A nanobody against bovine retinol-binding protein 5

The starting design was a 118-residue nanobody (VHH) that sat against a patch of helices and loops on retinol-binding protein 5 from Bos taurus, using all three CDR loops and part of its framework.

Target sequence: PPNLTGYYRFVSQKNLEDYLQALNVNMALRKIALLLKPDKEIDQRGNHMTVKTLSTFRNYVLEFEVGVEFEEDLRTVDGRKCQTIVTWEEEQLVCVQKGEVPNRGWRLWLEEEMLYQEVTARDAVCQCVFRKVK

Starting nanobody: QVQLQESGGGLVQPGGSLRLSCAASGFTFDDYIMSWVRQAPGEGREWVSSILYNTGKPYYADSVKGRFTIARDNVKNTLYLLMDSLKSDDTAVYYCARDDFDTGETSWGQGTQVTVSS

This is the structural model for those sequences.
């Protein structure tokens, strides 16, 4: 599988508010989130991965083993908990977040120095782009 | 019970200034993000500004950035909005809002009318 280890600076987002609305995030938090430009820091050691989303407001730290289902605490996102599993599909790291919200998950993949993330919930699809700086 | 009481609205000429206040009671004020949201006649609600409870960091809609200042006084449990360089487009009812991130619920005040007219 590819090695995603690195530090990535925010470049752009598309449809983030639609994604947050699909999660029933209130108006103020959605508007604040659109103004955050979070960095990503990824540490990949075999199947053990840590994915950090870092901003001036809140940090979200996700640590998991690829292929092993775990309970994910998304309190800082939308107040929910999910049964989450992350696997490799070809060159993409694919996350399924099972719970109350249908079609919730994300994909991460690296193309040259650009890290792409697609997040989904219900009918919403948000695309984020980050640039590797370390 | 949560109570939010706005005051300070009124009639002002373009280019003028107003200060809105929101007196809060019935909850631990310094544990919540507080916001101003406005609604012009026949329109949906428009988020104006929010201020964080822990750092006091403010956030503003593009339409008001540089003209409005949000502030909170955690001793007096009061939220403020200083509005400068008012335009006719700022005419609206302004609501104080408390967002509960654990429940996702928003508590609203009754609003205060701001009218910008020559």
């Amino acid at each position: 599988p590819p090695n995603l280890t690195g530090y990535y600076r925010f470049v752009s987002q598309k449809n983030l508010e639609d994604y947050l609305q699909a999660l029933n995030v209130n108006m103020a938090l959605r508007k604040i989130a659109l103004l955050l430009k979070p960095d990503k820091e990824i540490d990949q050691r075999g199947n053990h991965m840590t994915v950090k989303t870092l901003s001036t407001f809140r940090n979200y730290v996700l640590e998991f083993e690829v292929g092993v289902e775990f309970e994910e605490d998304l309190r800082t996102v939308d107040g929910r908990k999910c049964q989450t599993i992350v696997t490799w599909e070809e060159e993409q790291l694919v996350c399924v977040q099972k719970g109350e919200v249908p079609n919730r998950g994300w994909r991460l993949w690296l193309e040259e120095e650009m890290l792409y993330q697609e997040v989904t919930a219900r009918d919403a699809v948000c695309q984020c782009v980050f640039r590797k700086v370390k | 019970q949560v109570q939010l009481q706005e005051s300070g609205g009124g009639l002002v000429q373009p280019g003028g200034s107003l200060r809105l206040s929101c007196a809060a009671s019935g909850f631990t004020f310094d544990d919540y993000i507080m916001s101003w949201v406005r609604q012009a006649p026949g329109e949906g609600r428009e988020w104006v500004s929010s201020i964080l409870y822990n750092t006091g960091k403010p956030y503003y809609a593009d339409s008001v950035k540089g003209r409005f200042t949000i502030a909170r006084d955690n001793v007096k449990n009061t939220l403020y909005l200083l509005m400068d360089s008012l335009k006719s487009d700022d005419t609206a009812v302004y609501y104080c809002a408390r967002d509960d991130f654990d429940t996702g619920e928003t508590s609203w005040g009754q609003g205060t009318q701001v009218t910008v007219s020559s």

Numbering runs sequentially along each chain, not by an antibody scheme. All structures and outcomes here were computed, so they are plausible predictions that no measurement has checked.

The binder's framework residues Val37 and Trp47 lay against Met27 in a target helix, with Trp47 also covering Ala28 and Lys31. Binder Ile33, Ser50 and Tyr59 surrounded Ile32 of that helix, while Ile33 and Leu52 met target Phe57 in a nearby loop. In CDR3, Asp99 rested on target Asn26, Phe101 on Leu29, and Asp102 formed a salt bridge with Arg75.

1. The first mutant combined p.Ser50Met in CDR2 with p.Asp99Thr in CDR3, replacing residues that touched target Ile32 and Asn26, respectively. It was predicted to destabilize the complex severely. No reliable pose emerged; methionine may have crowded the helix, or the aspartate may have been needed.

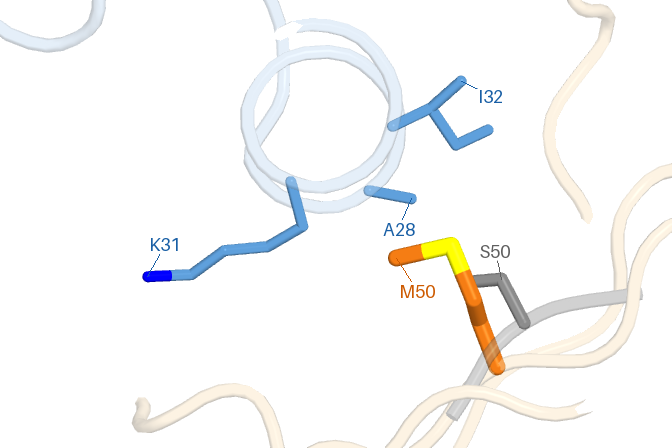
Position 50 with p.Ser50Met (old side chain gray, new orange), beside target Ala28, Lys31 and Ile32 (blue). These views use one predicted model apiece and draw its polar contacts as dashes; the text follows the consensus of the predictions, so the two can differ.

2. In CDR3, p.Phe101Met and p.Asp102Gln altered the partners of target Leu29 and Arg75. Predicted stability stayed about the same, and the starting design remained the running best. Met101 still lay against Leu29, Gln102 only grazed target Gly79, and binder Ile33 lost target Ile32. Neither the aromatic ring nor the salt bridge appeared essential.

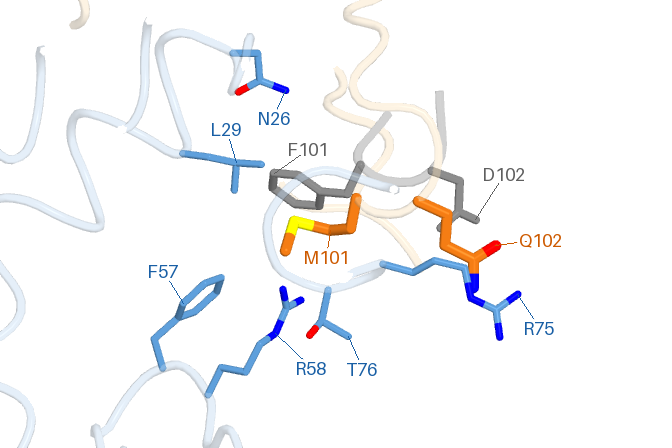
The mutations p.Phe101Met and p.Asp102Gln, near target Leu29, Arg58 and Arg75.

3. Next, p.Phe101Leu replaced the ring on target Leu29, and p.Gly104His replaced a CDR3 glycine that skimmed target Asn26. The pair was predicted to stabilize the complex and became the running best. Leu101 touched target Leu29 and Arg58. His104 nestled against target Val25, Leu29 and Asp78, made a backbone hydrogen bond to Asn26, and hydrogen-bonded to the backbone of Val77. Histidine plausibly filled space that glycine left empty, though either mutation could have contributed.

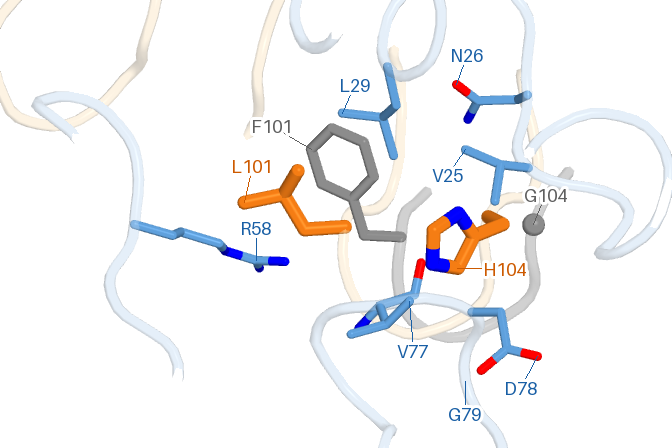
The mutations p.Gly104His and p.Phe101Leu, among target Val25, Asn26, Leu29, Arg58, Val77 and Asp78.

4. This mutant carried p.Ser50Arg, against target Ile32, and p.Asp102Ser, where the aspartate now only brushed target Arg75 and Gly79. A large destabilization of the complex was predicted. The binder could not be placed with any certainty, perhaps because arginine, like methionine, was too long for position 50.

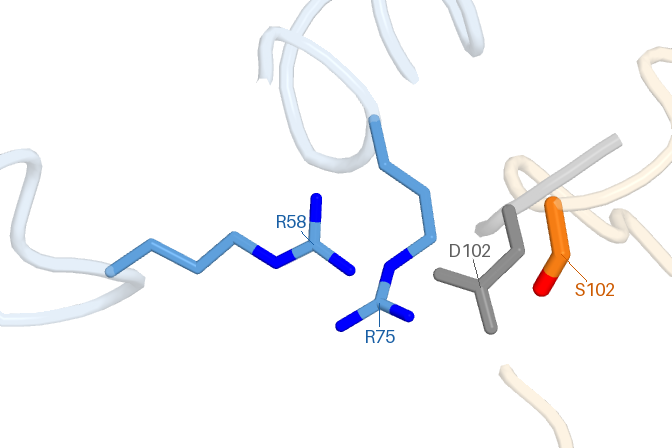
The mutation p.Asp102Ser, overlaid on the earlier design's pose, with target Arg58 and Arg75.

5. Here p.Asp102Ser returned with p.Glu105Tyr, at a CDR3 position on the fringe of target Asn26. They were predicted to neither stabilize nor destabilize the complex, and were not kept. Ser102 and Tyr105 made only glancing contacts. Binder Asp99 gained target Ala28, and His104 traded target Leu29 and Val77 for Asn24. Tolerance of Ser102 pointed to Arg50 as the likelier cause of the previous loss.

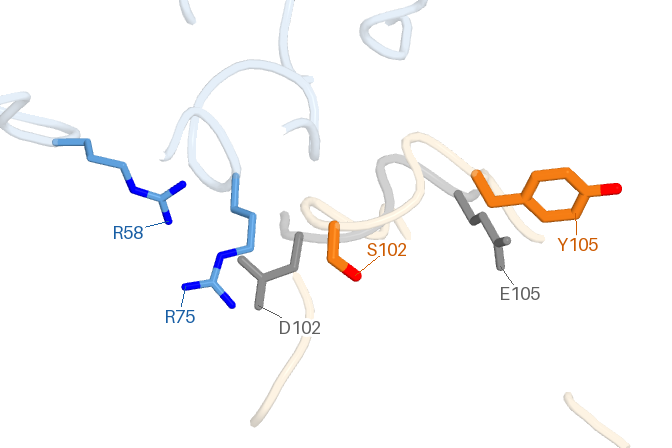
The mutations p.Asp102Ser and p.Glu105Tyr, with target Arg58 and Arg75.

6. On its own, p.Lys57Arg changed a CDR2 residue that lightly touched target Thr56. The modelled complex was about as stable as before, so the running best stood. Arginine made the same faint contact, as might be expected when one long, positive side chain replaces another.

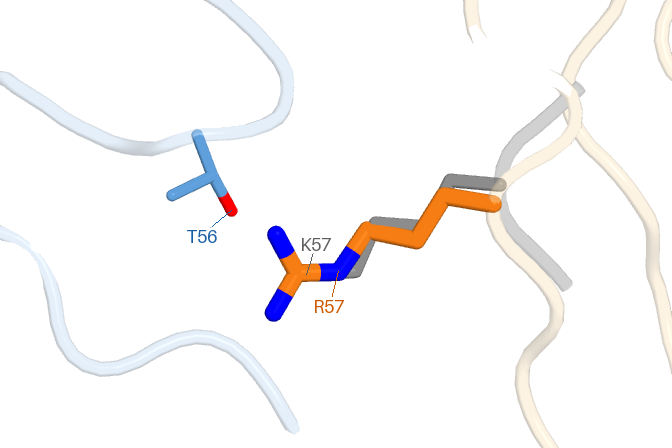
The mutation p.Lys57Arg, beside target Thr56.

7. The same p.Lys57Arg was then joined by p.Leu52Glu, at the CDR2 residue lying on target Phe57. This mutant was predicted to stabilize the complex, and both mutations were carried forward. Glu52 still lay on Phe57, and Arg57 still grazed target Thr56. Since arginine alone had been neutral, glutamate probably made the difference, alone or with it. The contacts did not show why, although glutamate can rest its methylene groups on a ring while its charge stays in water.

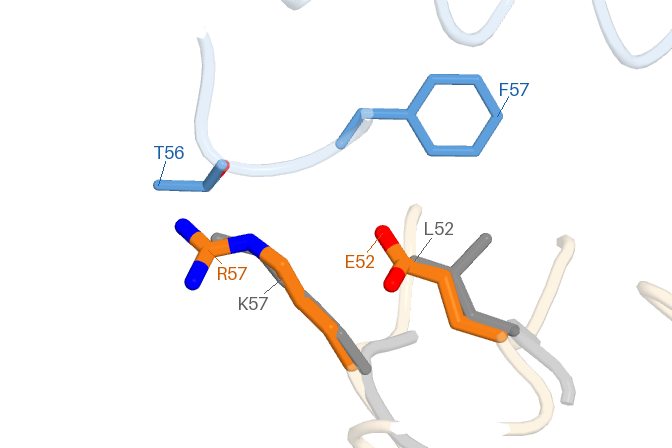
The mutations p.Leu52Glu and p.Lys57Arg, with target Thr56 and Phe57.

8. Within CDR2, p.Glu52Met replaced the contact with target Phe57, and p.Tyr59Met the ring on target Ile32 and Leu35. Together they were predicted to destabilize the complex. Both methionines kept those partners, and Met52 added Ile32, but CDR3 contacts shifted and binder Val37 lost target Met27. The glutamate's charge or the tyrosine's flat ring may have mattered more than the added hydrophobic contact.

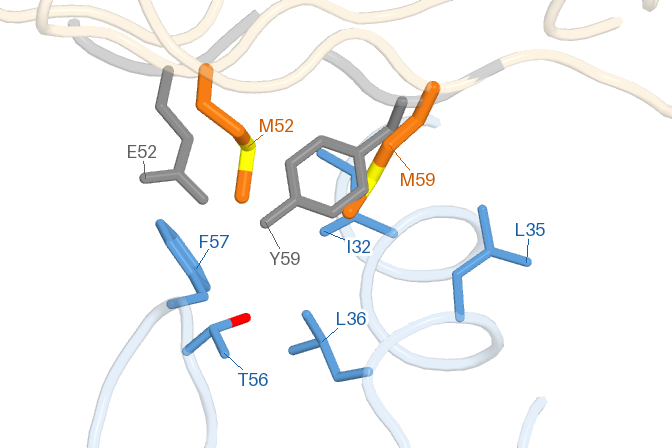
The mutations p.Tyr59Met and p.Glu52Met, near target Ile32, Leu35 and Phe57.

9. The single mutation p.His104Leu removed an imidazole that touched target Val25 and Asp78 and hydrogen-bonded to the Val77 backbone. The prediction was a less stable complex. Leucine retained Val25 and Asp78 and made a backbone hydrogen bond to target Asn26, but the Val77 bond was gone, and binder Asp102 lost target Arg75. This site probably rewarded a side chain able to hydrogen-bond as well as fill space.

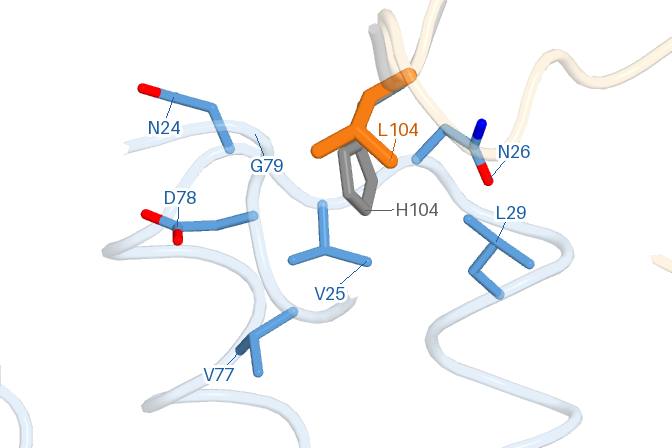
The mutation p.His104Leu, among target Val25, Asn26, Val77 and Asp78.

10. With p.Glu52Phe, an aromatic ring replaced the glutamate on target Phe57. It was predicted to destabilize the complex greatly. Phe52 still met Phe57, so the contacts left the loss unexplained. Taken with leucine and methionine, the result suggested that this position preferred a charged tip to a wholly hydrophobic side chain.

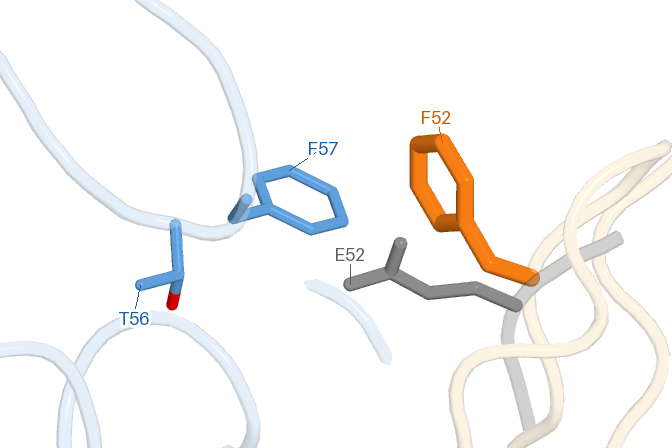
The mutation p.Glu52Phe, beside target Thr56 and Phe57.

11. Two side chains were shortened: p.Arg57Gly at the edge of target Thr56, and p.Leu101Val against target Leu29 and Arg58. Destabilization of the complex was predicted. Gly57 had no lasting contact and Val101 scarcely reached the target. Other contacts rearranged, including a new salt bridge from binder Glu52 to target Arg58. Valine may have been too short, though a loop loosened by glycine could also have been responsible.

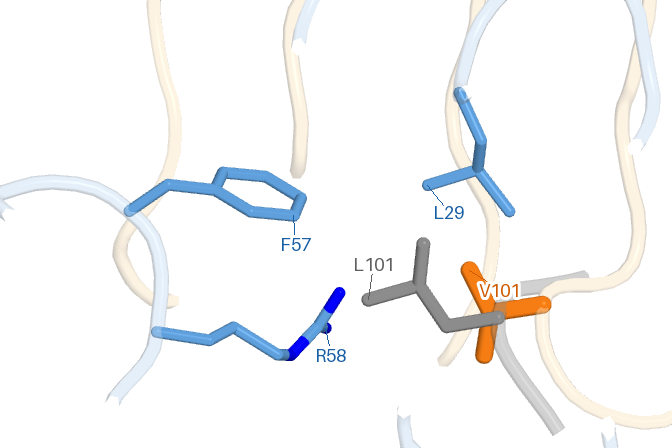
The mutation p.Leu101Val, near target Leu29, Phe57 and Arg58.

12. This mutant paired p.Tyr59Glu, on target Ile32 and Leu35, with p.Asp102Gln, then resting on target Arg75. It was predicted to destabilize the complex sharply, and no dependable binding geometry was found. Gln102 had been tolerated in mutant 2, so the likelier cause was a charge placed against hydrophobic helix residues.

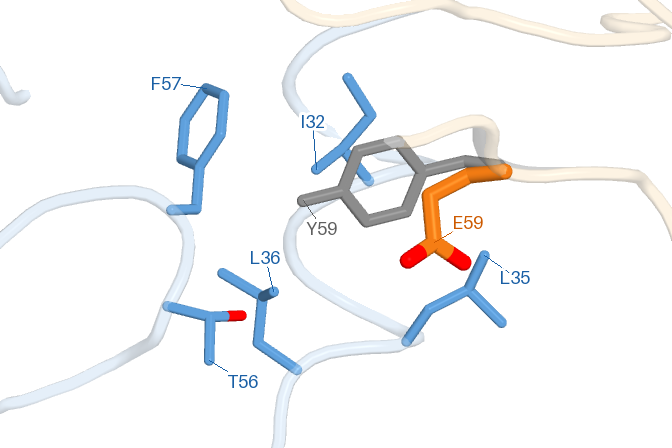
The mutation p.Tyr59Glu, overlaid on the earlier design's pose, with target Ile32, Leu35 and Leu36.

13. The mutations p.Arg57Ser and p.Glu105Ala trimmed residues that only brushed target Thr56 and Asn26, respectively. The complex was predicted to lose stability. Neither new residue held a contact, although binder His104 gained a hydrogen bond to the Asn26 backbone. Such small changes hardly explained the result; the lost charges may have acted at a distance.

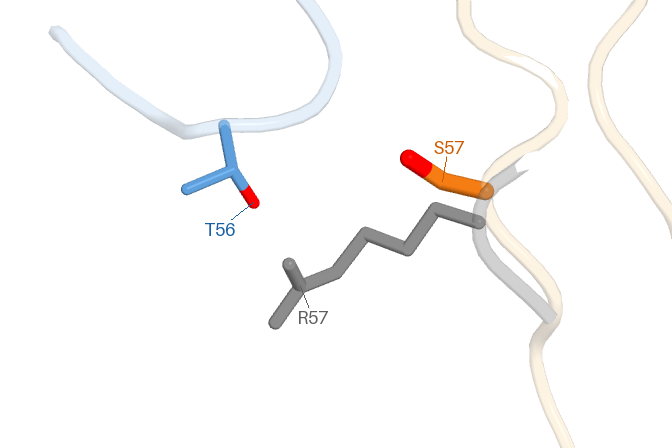
The mutation p.Arg57Ser, beside target Thr56.

14. In CDR1, p.Ser35Val changed a serine just reaching target Ala28, while p.Ser50Leu changed the one on target Ile32. These were predicted to destabilize the complex heavily, leaving no trustworthy pose. Every mutant enlarging position 50 had now behaved this way, suggesting a tight space, although none had changed it alone.

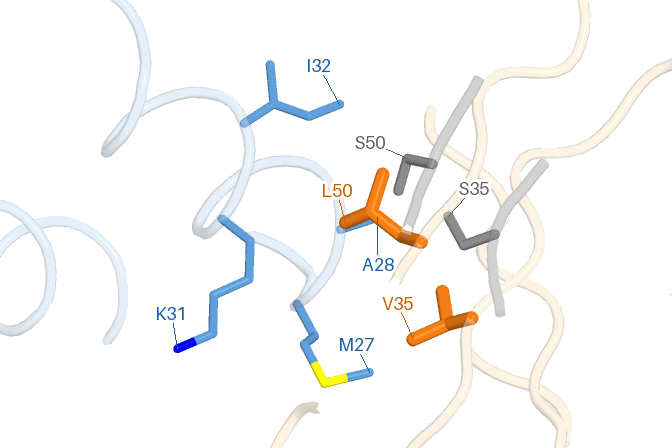
The mutations p.Ser50Leu and p.Ser35Val, with target Met27, Ala28, Lys31 and Ile32.

15. The mutation p.Asn54Arg altered a CDR2 residue with no persistent target contact. It was predicted to stabilize the complex and joined the running best. Arg54 had no steady partner either, but binder His104 gained a hydrogen bond to the target's Arg75 backbone, and Thr106 gained one to Asn26. Some CDR3 packing against target Val25, Asn26 and Arg75 was lost. The benefit was presumably indirect.

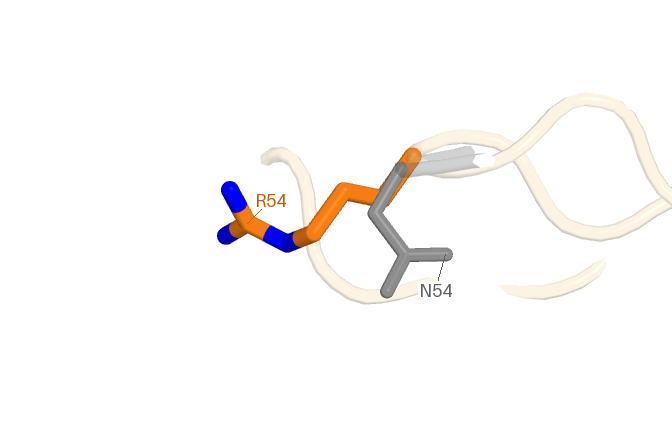
The mutation p.Asn54Arg, with no target residue near enough to draw.

Mutant 15 was the best design overall, carrying p.Leu52Glu, p.Asn54Arg, p.Lys57Arg, p.Phe101Leu and p.Gly104His. Its complex was predicted to be far more stable than the starting one, with a well-defined interface.

Final nanobody: QVQLQESGGGLVQPGGSLRLSCAASGFTFDDYIMSWVRQAPGEGREWVSSIEYRTGRPYYADSVKGRFTIARDNVKNTLYLLMDSLKSDDTAVYYCARDDLDTHETSWGQGTQVTVSS

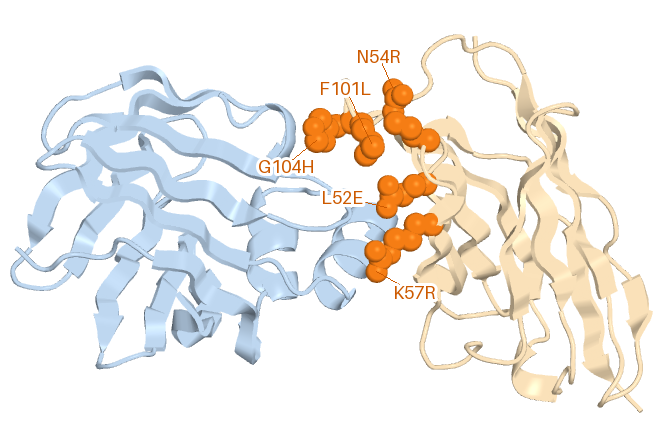
The whole final complex, with the target pale blue, the binder pale orange and side chains that differ from the start as orange spheres.

The predictions favored a binder that covered the target's Met27 to Leu35 stretch with hydrophobic and aromatic side chains, namely Ile33, Trp47 and Tyr59, around a small Ser50. Beside target Phe57 they favored glutamate at binder position 52, with arginines at 54 and 57, and binder Asp31 ended in a salt bridge with target Arg58. In CDR3 they favored a hydrophobic residue at 101 long enough to reach target Leu29, a hydrogen-bonding histidine at 104, and polar partners for target Asn26 at 99 and 106. Position 102 appeared tolerant. They argued against phenylalanine at 52 and leucine at 104 and, less directly because the mutations came in pairs, against bulk at 50, a negative charge at 59 and short side chains at 57 or 101.